# Shaping an antibody against a Coprinopsis BTB domain protein

An aspartate at the end of a helix is the most distinctive residue of this site, a charge beside a largely hydrophobic surface. The target is a BTB domain-containing protein from Coprinopsis, possibly just one domain of it, and the binder is an antibody Fv. All structures and changes in binding here come from computation, not measurement.

Target: MLQVPPSKEMQLYVRDHDYHWYFLTFIVESHLFCVPKYRFVEDSDVFCERYQITDGDDEHDVQSRIPLDVGLVDFRNFLKAFYPRQRTGTLELSDAEWISVLKLSTEWFFNDLRMEAIIQLTDADIGIIER

Starting binder: VH: QVQLVQSGAEVKKPGSSVKVSCKASGYIFSIYFLHWVRQAPGQGLEWIGYILPKIDLIEYNQNFKDKATITADESTNTAYMELSSLRSEDTAFYFCARIRTSSTYWGQGTTVTVSS VL: DIQLTQSPSSLSASVGDRVTMSCKSSQSIYYSYRGKYALAWYQQKPGKAPKLLIYWNSNLASGVPSRFSGSGSGTDFTLTISSLQPEDIATYYCHQYYNGHTFGGGTKLEIK

Co-folded model of the target and the binder:
């Protein structure tokens, strides 16, 4: 029997349209990643179709664990670009990190991120001495 | 220093194929795009495509999708471009290049001549 | 596919002249992350590989004389040689790297 805690007042709350986020949980090489849903829904219809992710508010909560058959390092690097921690300036990833981003964005049809990764991997600073 | 050394000139008959090689040294071959560019006699530059060897990611100019096949062998640091169903219009000078925004390195070029 | 149209196809000028040539893109090549156009200019002399002059539309490549400059916005871009020198006889190509790669048809520069 479920017990509802007593409340001294009843309040009705409205979920904010823009800032009530939903999350996805992915399984990658025995690691759990709980990340915001919205960019996956916005940026790749192919990804969402493949993993049965809908733009719903309710039924794909964090209990659904989605296994991804990709490398752990690759997925971690992809997330650095997809959900960057850097708040100002240019996103600064190594060439190896951008290669991971390119690999997964190509596989999953995140086309805008794919194009960015290609440009970043093509870009070079003046005066770099290469061996 | 970065070097790209291409295979020698080829003379081919229409309908045959040719495979041009490009051996890279002086940089980490697997993590940079390697491009193929052609130039027909008296004409401009045409981009054919590139490969990123580490992930075998290849992109072609739409006009070359059915003509060119780009591959790479990381164990020998060598990229390849195969042209199929050769026609006289495929007679050109073919370059491999490592093209970055502020820095480019080009192979010496390979002449492919298609004649009956 | 992004098309690049160069004009004129050839031009002739005297040593010391200010020379301009045009490159027009069929669609935007503005890379908002950098706030710059993904456009390069190359110089090619007969029998030689192309040499990079300008990248990101206005950045001078290493070792390129300061008489070369790139400018433009939208889809219209210009290479300028402020004072033409005899060694500038070449064909000049624009190149976009925003989405895929495209070269323009070239502008052949000759000295009168």
């Amino acid at each position: 029997m479920l017990q509802v805690p007593p409340s001294k007042e009843m309040q009705l709350y409205v979920r904010d349209h823009d800032y009530h986020w939903y999350f996805l949980t992915f399984i990658v090489e025995s690691h759990l990643f709980c990340v915001p849903k919205y960019r996956f829904v916005e940026d790749s219809d192919v990804f969402c179709e493949r993993y049965q992710i809908t733009d719903g508010d309710d039924e794909h909560d964090v209990q659904s664990r989605i296994p991804l058959d990709v490398g752990l390092v690759d997925f971690r690097n992809f997330l650095k670009a997809f959900y960057p921690r850097q708040r100002t300036g240019t996103l600064e990833l190594s060439d190896a990190e951008w290669i991971s981003v390119l690999k997964l964005s190509t596989e999953w049809f995140f086309n805008d991120l794919r194009m960015e990764a290609i440009i970043q991997l093509t870009d070079a600073d003046i005066g770099i001495i290469e061996r | 220093q970065v070097q790209l050394v291409q295979s020698g000139a080829e003379v081919k008959k229409p309908g045959s194929s040719v495979k041009v090689s490009c051996k890279a040294s002086g940089y980490i071959f697997s993590i940079y795009f390697l491009h193929w560019v052609r130039q027909a006699p008296g004409q401009g530059l045409e981009w054919i495509g590139y490969i990123l060897p580490k992930i075998d990611l290849i992109e072609y100019n739409q006009n070359f999708k059915d003509k060119a096949t780009i591959t790479a062998d990381e164990s020998t640091n060598t990229a390849y471009m195969e042209l199929s169903s050769l026609r006289s219009e495929d007679t050109a000078f073919y370059f491999c290049a490592r093209i970055r925004t502020s820095s480019t390195y080009w192979g010496q070029g390979t002449t492919v001549t298609v004649s009956s | 596919d992004i098309q690049l149209t160069q004009s004129p196809s050839s031009l002739s000028a005297s040593v010391g002249d200010r020379v301009t040539m045009s490159c027009k893109s069929s669609q935007s090549i503005y890379y908002s992350y950098r706030g710059k156009y993904a456009l390069a200019w190359y110089q090619q002399k007969p029998g030689k590989a192309p040499k990079l002059l300008i990248y990101w539309n206005s950045n001078l490549a290493s070792g390129v004389p300061s008489r070369f400059s790139g400018s433009g916005s939208g889809t219209d871009f210009t290479l300028t040689i402020s004072s033409l020198q005899p060694e500038d006889i070449a064909t000049y190509y624009c190149h976009q790297y925003y989405n895929g790669h495209t070269f323009g048809g070239g502008t052949k520069l000759e000295i009168k």

Numbering runs sequentially along each chain. The aspartate, target Asp123, forms a salt bridge with light-chain Arg34 and hydrogen bonds with light-chain Trp56 and heavy-chain Thr101. Target Ile99, Leu102, Ile118 and Leu121 make a helical patch under CDR-H1 and CDR-H2. Each variant is compared with the best design so far, called the parent sequence.

## Variant 1

Arginines replace heavy-chain Leu57 and Tyr105, and aspartate replaces light-chain Tyr33. Leu57 rests against target Leu102 and Thr106, while Tyr105 has no consistent contact. Tyr33 lies on target Thr90 and hydrogen-bonds to the Leu91 backbone.

Together, these replacements are predicted to be highly detrimental to binding. No reliable complex emerges. A charge against target Leu102 may be costly, but the three effects cannot be separated.

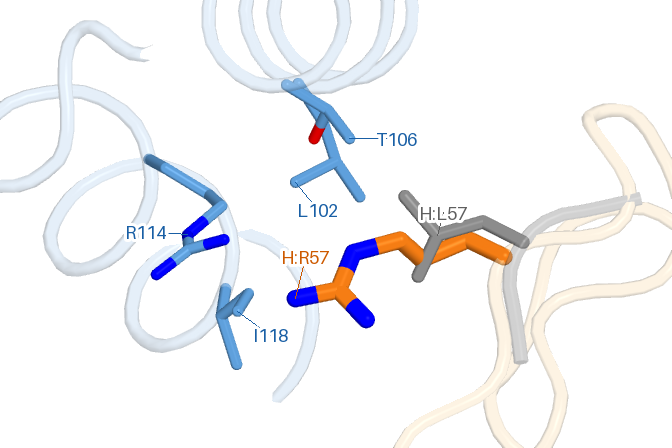
Arginine in place of heavy-chain Leu57, near target Leu102 and Thr106, with the old side chain gray, the new one orange and target residues blue. Only one of the repeated predictions is pictured each time, with dashes for its possible hydrogen bonds; only those that persist from model to model count as bonds in the text.

## Variant 2

Phenylalanine replaces heavy-chain Glu59, which pairs with target Arg114. Proline replaces light-chain Tyr31, which leans on target Ile119, and isoleucine replaces light-chain Arg34, the partner of target Asp123.

Applied to the parent sequence, this set is about binding-neutral in the model and is not kept. Phe59 only grazes Arg114, while Pro31 and Ile34 both meet Ile119. Added packing, including heavy-chain Tyr50 against target Ile118, may offset the lost salt bridges.

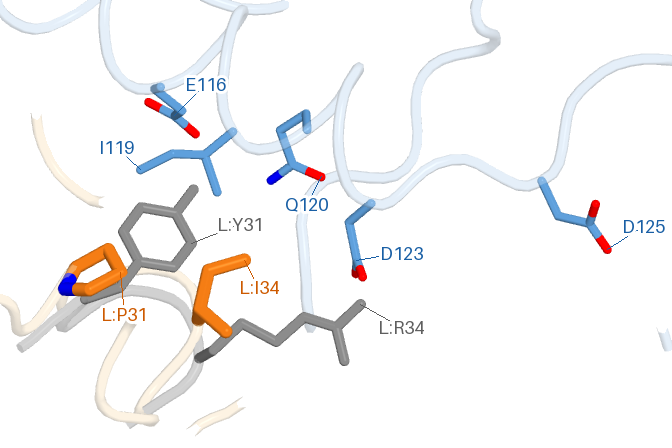
Proline and isoleucine in place of light-chain Tyr31 and Arg34, near target Ile119 and Asp123.

## Variant 3

Tryptophan replaces heavy-chain Phe33, which sits on target Leu102, Ile118 and Leu121. Valine replaces heavy-chain Ile55, which covers target Ile99, Leu102 and Lys103.

Modeling suggests that the binder loses much of its affinity, and it cannot be placed with confidence. Both new residues are hydrophobic, so shape is the likely problem: tryptophan may crowd the patch, or valine may leave a gap.

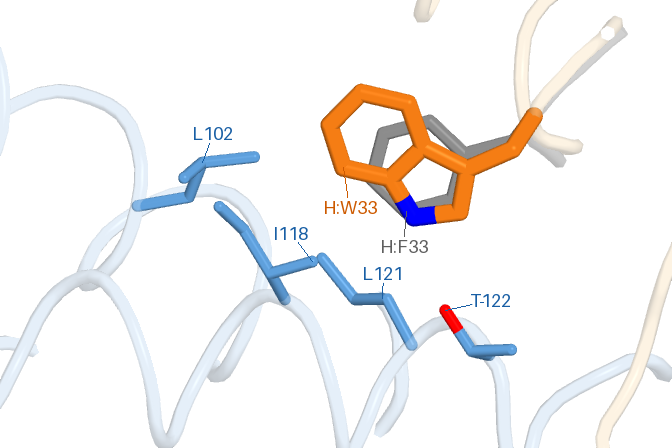
Tryptophan in place of heavy-chain Phe33, near target Leu102, Ile118 and Leu121.

## Variant 4

This variant has valine in place of heavy-chain Ile31, which contacts target Ile99, and isoleucine in place of heavy-chain Leu57, which contacts target Leu102 and Thr106.

The predicted binding verdict is neutral, and the parent sequence stands. Both new residues keep the same partners, suggesting that these positions tolerate modest changes in aliphatic shape.

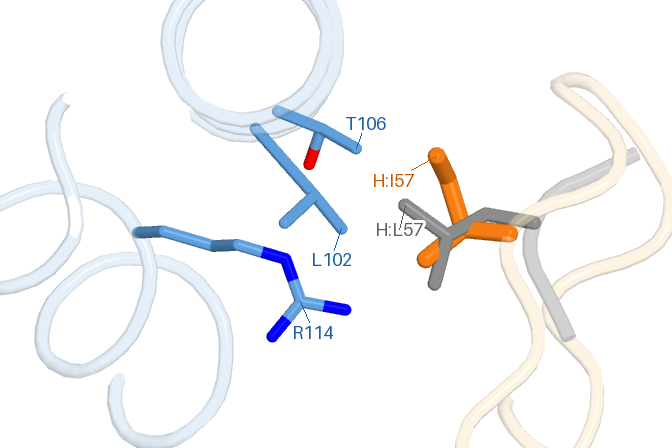
Isoleucine in place of heavy-chain Leu57, near target Leu102 and Thr106.

## Variant 5

Valine replaces light-chain Tyr31, next to target Ile119, and serine replaces light-chain Tyr33, next to target Thr90 and Leu91.

Binding-wise, the variant is predicted to be improved, and it becomes the parent sequence. Val31 only brushes Ile119, but Ser33 hydrogen-bonds to target Glu116, and light-chain Arg34 gains a hydrogen bond to target Gln120. Smaller side chains may let CDR-L1 settle against this polar stretch of helix. Glu116 might also have repelled the aspartate tried earlier at position 33.

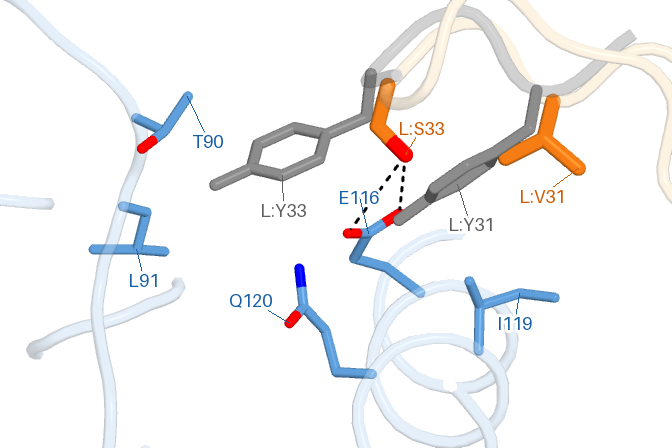
Valine and serine in place of light-chain Tyr31 and Tyr33, near target Glu116, Ile119 and Gln120.

## Variant 6

Isoleucine replaces heavy-chain Arg100, which hydrogen-bonds to the target Asp123 backbone and touches Ala124. Asparagine replaces light-chain Tyr97, which skims target Ile119.

This pair is predicted to be detrimental to binding and is dropped. Ile100 reaches target Ile126, and Asn97 just meets Thr122, but heavy-chain Phe33 loses target Leu121 and light-chain Arg34 loses Gln120. Isoleucine has no side-chain donor for the carbonyls at the helix end, which may explain part of the decline.

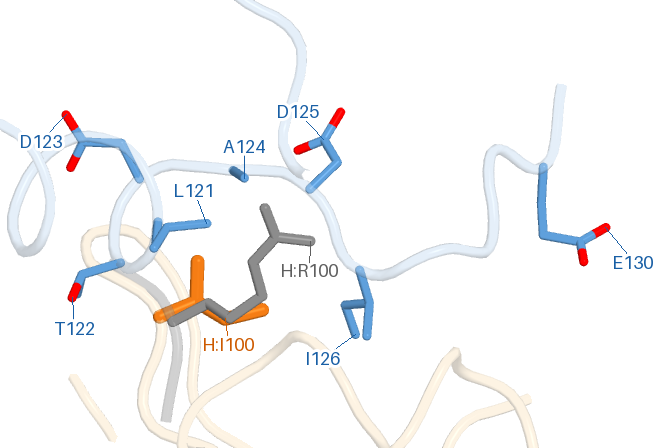
Isoleucine in place of heavy-chain Arg100, near target Asp123, Ala124 and Ile126.

## Variant 7

Leucine replaces heavy-chain Arg98, which forms a salt bridge with target Glu130. Glutamate replaces heavy-chain Ser102, which lightly touches target Ala124.

In the model, the combination is roughly binding-neutral, so the parent sequence stays. Neither new residue holds a lasting contact. The Glu130 salt bridge appears dispensable, perhaps because exposed charges are already well solvated.

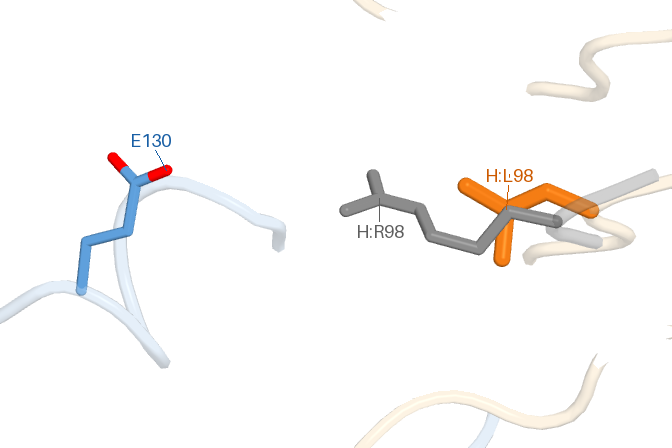
Leucine in place of heavy-chain Arg98, near target Glu130.

## Variant 8

Leucine replaces heavy-chain Tyr27, which has no regular partner. Phenylalanine replaces heavy-chain Ile55, over target Ile99, Leu102 and Lys103.

Modeling suggests a large loss of affinity, with no dependable pose. Variants with a smaller and a larger residue at position 55 have now both fared badly, hinting at a close fit for isoleucine. Each carries a second replacement, however, and Tyr27 could support the shape of CDR-H1.

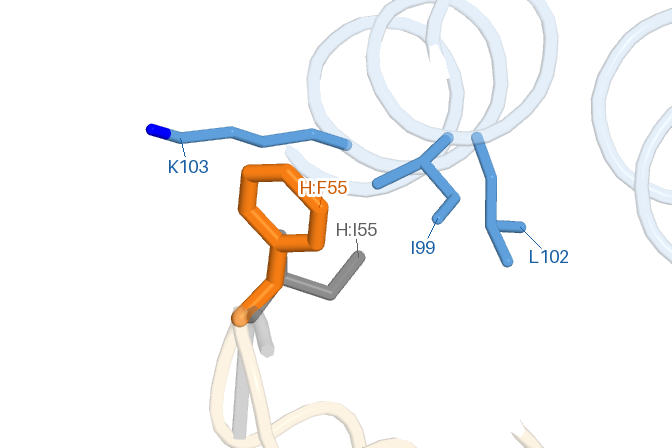
Phenylalanine in place of heavy-chain Ile55, laid onto the earlier design's pose near target Ile99, Leu102 and Lys103.

## Variant 9

Asparagine replaces heavy-chain Arg98, the partner of target Glu130. Lysine replaces light-chain Arg34, which now pairs with target Glu116 and Asp123 and hydrogen-bonds to Gln120.

The computed verdict is favorable, and both replacements enter the parent sequence. Lys34 keeps the Asp123 salt bridge and lies against Ile119, while Asn98 grazes target Ile126. Heavy-chain Tyr27 and Arg100 also gain Ile126, and heavy-chain Ile28 reaches target Ile129. Closer packing on this loop may help, though removing Arg98 brought no gain in the earlier leucine variant.

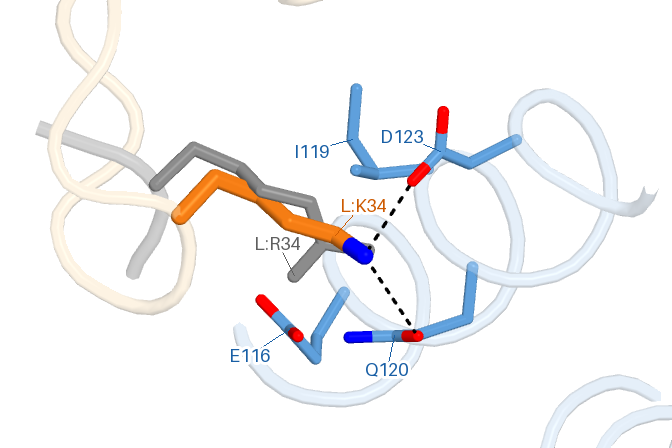
Lysine in place of light-chain Arg34, near target Glu116, Ile119 and Asp123.

## Variant 10

Leucine replaces heavy-chain Ile28, asparagine replaces heavy-chain Arg100, and glutamate replaces light-chain Tyr98. The old residues rest on target Ile129, Ile126 and Met115, respectively.

Predicted binding is essentially unchanged, and the variant is set aside. Asn100 hydrogen-bonds to the backbone of target Leu121, Thr122 and Ala124, and Leu28 adds a backbone hydrogen bond with target Gly127. However, Glu98 scarcely reaches Met115, heavy-chain Ile55 loses target Ile99, and heavy-chain Phe33 trades target Leu102 for Leu121. Polar gains and packing losses may cancel.

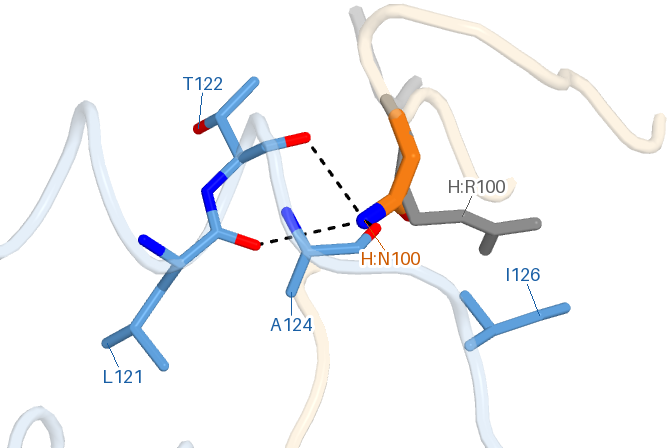
Asparagine in place of heavy-chain Arg100, near target Leu121, Thr122 and Ala124.

## Variant 11

Tryptophan replaces heavy-chain Tyr32, which contacts target Ile126, and isoleucine replaces heavy-chain Phe33, on target Leu102 and Ile118. Histidine replaces light-chain Asn99, beside target Met115.

These replacements are predicted to be detrimental to binding and are not adopted. His99 keeps Met115, but Trp32 shifts to target Ala124, and Ile33 makes only glancing contact with Thr122. Leaving the helical patch uncovered is a plausible cause. With the earlier tryptophan at position 33, this suggests that phenylalanine is well sized.

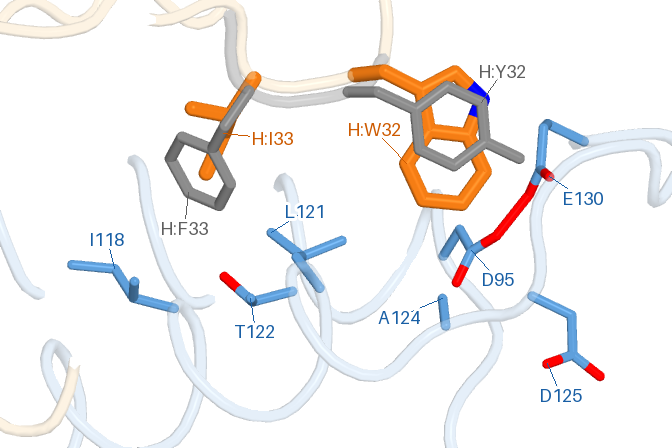
Tryptophan and isoleucine in place of heavy-chain Tyr32 and Phe33, near target Ile118, Thr122 and Ala124.

## Variant 12

In the heavy chain, phenylalanine replaces Ile31, histidine replaces Tyr32, and lysine replaces Arg100. Ile31 contacts target Ile99, and the other two contact target Ile126.

Applied to the parent sequence, this set favors binding in the model and is carried forward. Phe31 keeps Ile99, and His32 adds a hydrogen bond to the Ile126 backbone. Lys100 hydrogen-bonds to the backbone of target Leu121 and Ala124 while lying along Thr122 and Ile126. Heavy-chain Phe33 also regains Leu121. Lysine plausibly suits the helix end by combining a charged donor with a nonpolar stem, although the credit is shared.

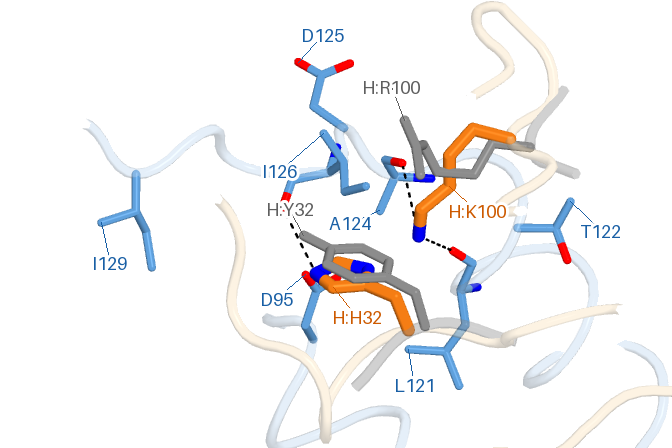
Histidine and lysine in place of heavy-chain Tyr32 and Arg100, near target Leu121, Ala124 and Ile126.

## Variant 13

Valine replaces heavy-chain Ile28, now only in light contact with target Ile129. Alanine replaces heavy-chain His32, which touches target Ile126 and hydrogen-bonds to its backbone.

Modeling suggests that the binder roughly retains its affinity, and the parent sequence remains. Ala32 has no persistent contact, but Val28 nestles against target Gly127 and Ile129 and makes a backbone hydrogen bond with Gly127. One hold on the loop may substitute for another.

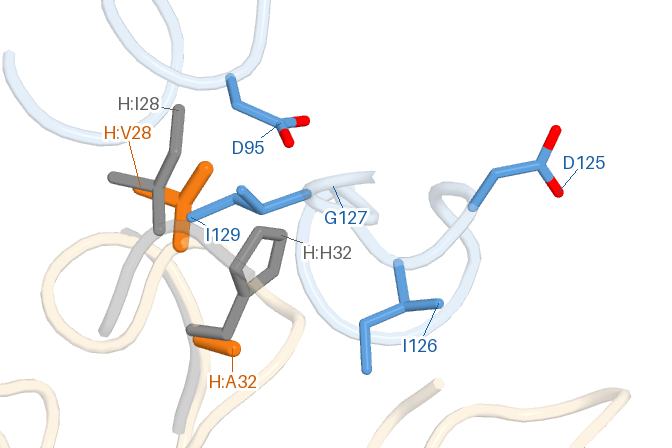
Valine and alanine in place of heavy-chain Ile28 and His32, near target Ile126, Gly127 and Ile129.

## Variant 14

Tryptophan replaces heavy-chain Leu52, which grazes target Ile99, Leu102 and Leu121. Threonine replaces light-chain Tyr97, which grazes target Ile119.

The predicted verdict is strongly unfavorable, and the pair is discarded. Trp52 presses on Ile99 and Leu102, Thr97 still skims Ile119, and heavy-chain Val2 and Tyr27 lose target Ile126. The contacts do not explain so large a drop. Tryptophan may strain the fit, or Tyr97 may support the antibody's own structure, since the other variant replacing it also declines.

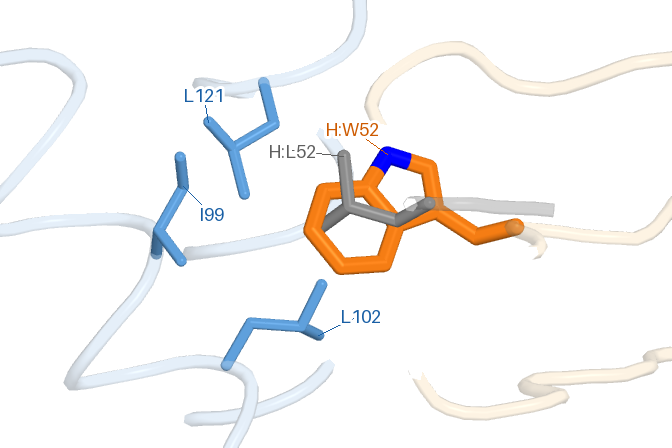
Tryptophan in place of heavy-chain Leu52, near target Ile99, Leu102 and Leu121.

## What the target asks of a binder

The best design is variant 12, predicted to bind far better than the start, with a confidently modeled interface. It carries heavy-chain Phe31, His32, Asn98 and Lys100, and light-chain Val31, Ser33 and Lys34.

Final binder: VH: QVQLVQSGAEVKKPGSSVKVSCKASGYIFSFHFLHWVRQAPGQGLEWIGYILPKIDLIEYNQNFKDKATITADESTNTAYMELSSLRSEDTAFYFCANIKTSSTYWGQGTTVTVSS VL: DIQLTQSPSSLSASVGDRVTMSCKSSQSIYVSSKGKYALAWYQQKPGKAPKLLIYWNSNLASGVPSRFSGSGSGTDFTLTISSLQPEDIATYYCHQYYNGHTFGGGTKLEIK

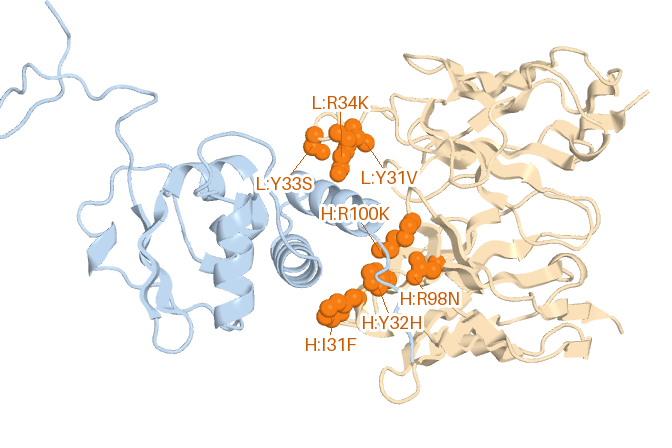
The final complex, with the target pale blue, the binder pale orange and side chains that differ from the start as orange spheres.

On the target's helical patch, the predictions favor well-fitted hydrophobic residues: heavy-chain Phe33 and Ile55, leucine or isoleucine at 57, and an aliphatic or aromatic residue at 31. At the helix end, they favor a hydrogen-bond donor at heavy-chain 100, lysine in the best design, with heavy-chain Thr101 and light-chain Lys34 and Trp56 around target Asp123. Small residues at light-chain 31 and 33 appear to suit target Ile119 and Glu116, and heavy-chain packing around target Ile126 accompanies the later gains.

The salt bridges to target Arg114 and Glu130 seem expendable. The predictions argue against resizing heavy-chain 33 or 55, placing tryptophan at heavy-chain 52 or a charge at 57, and removing light-chain Tyr97. Because every variant combines replacements, each of these preferences remains an inference.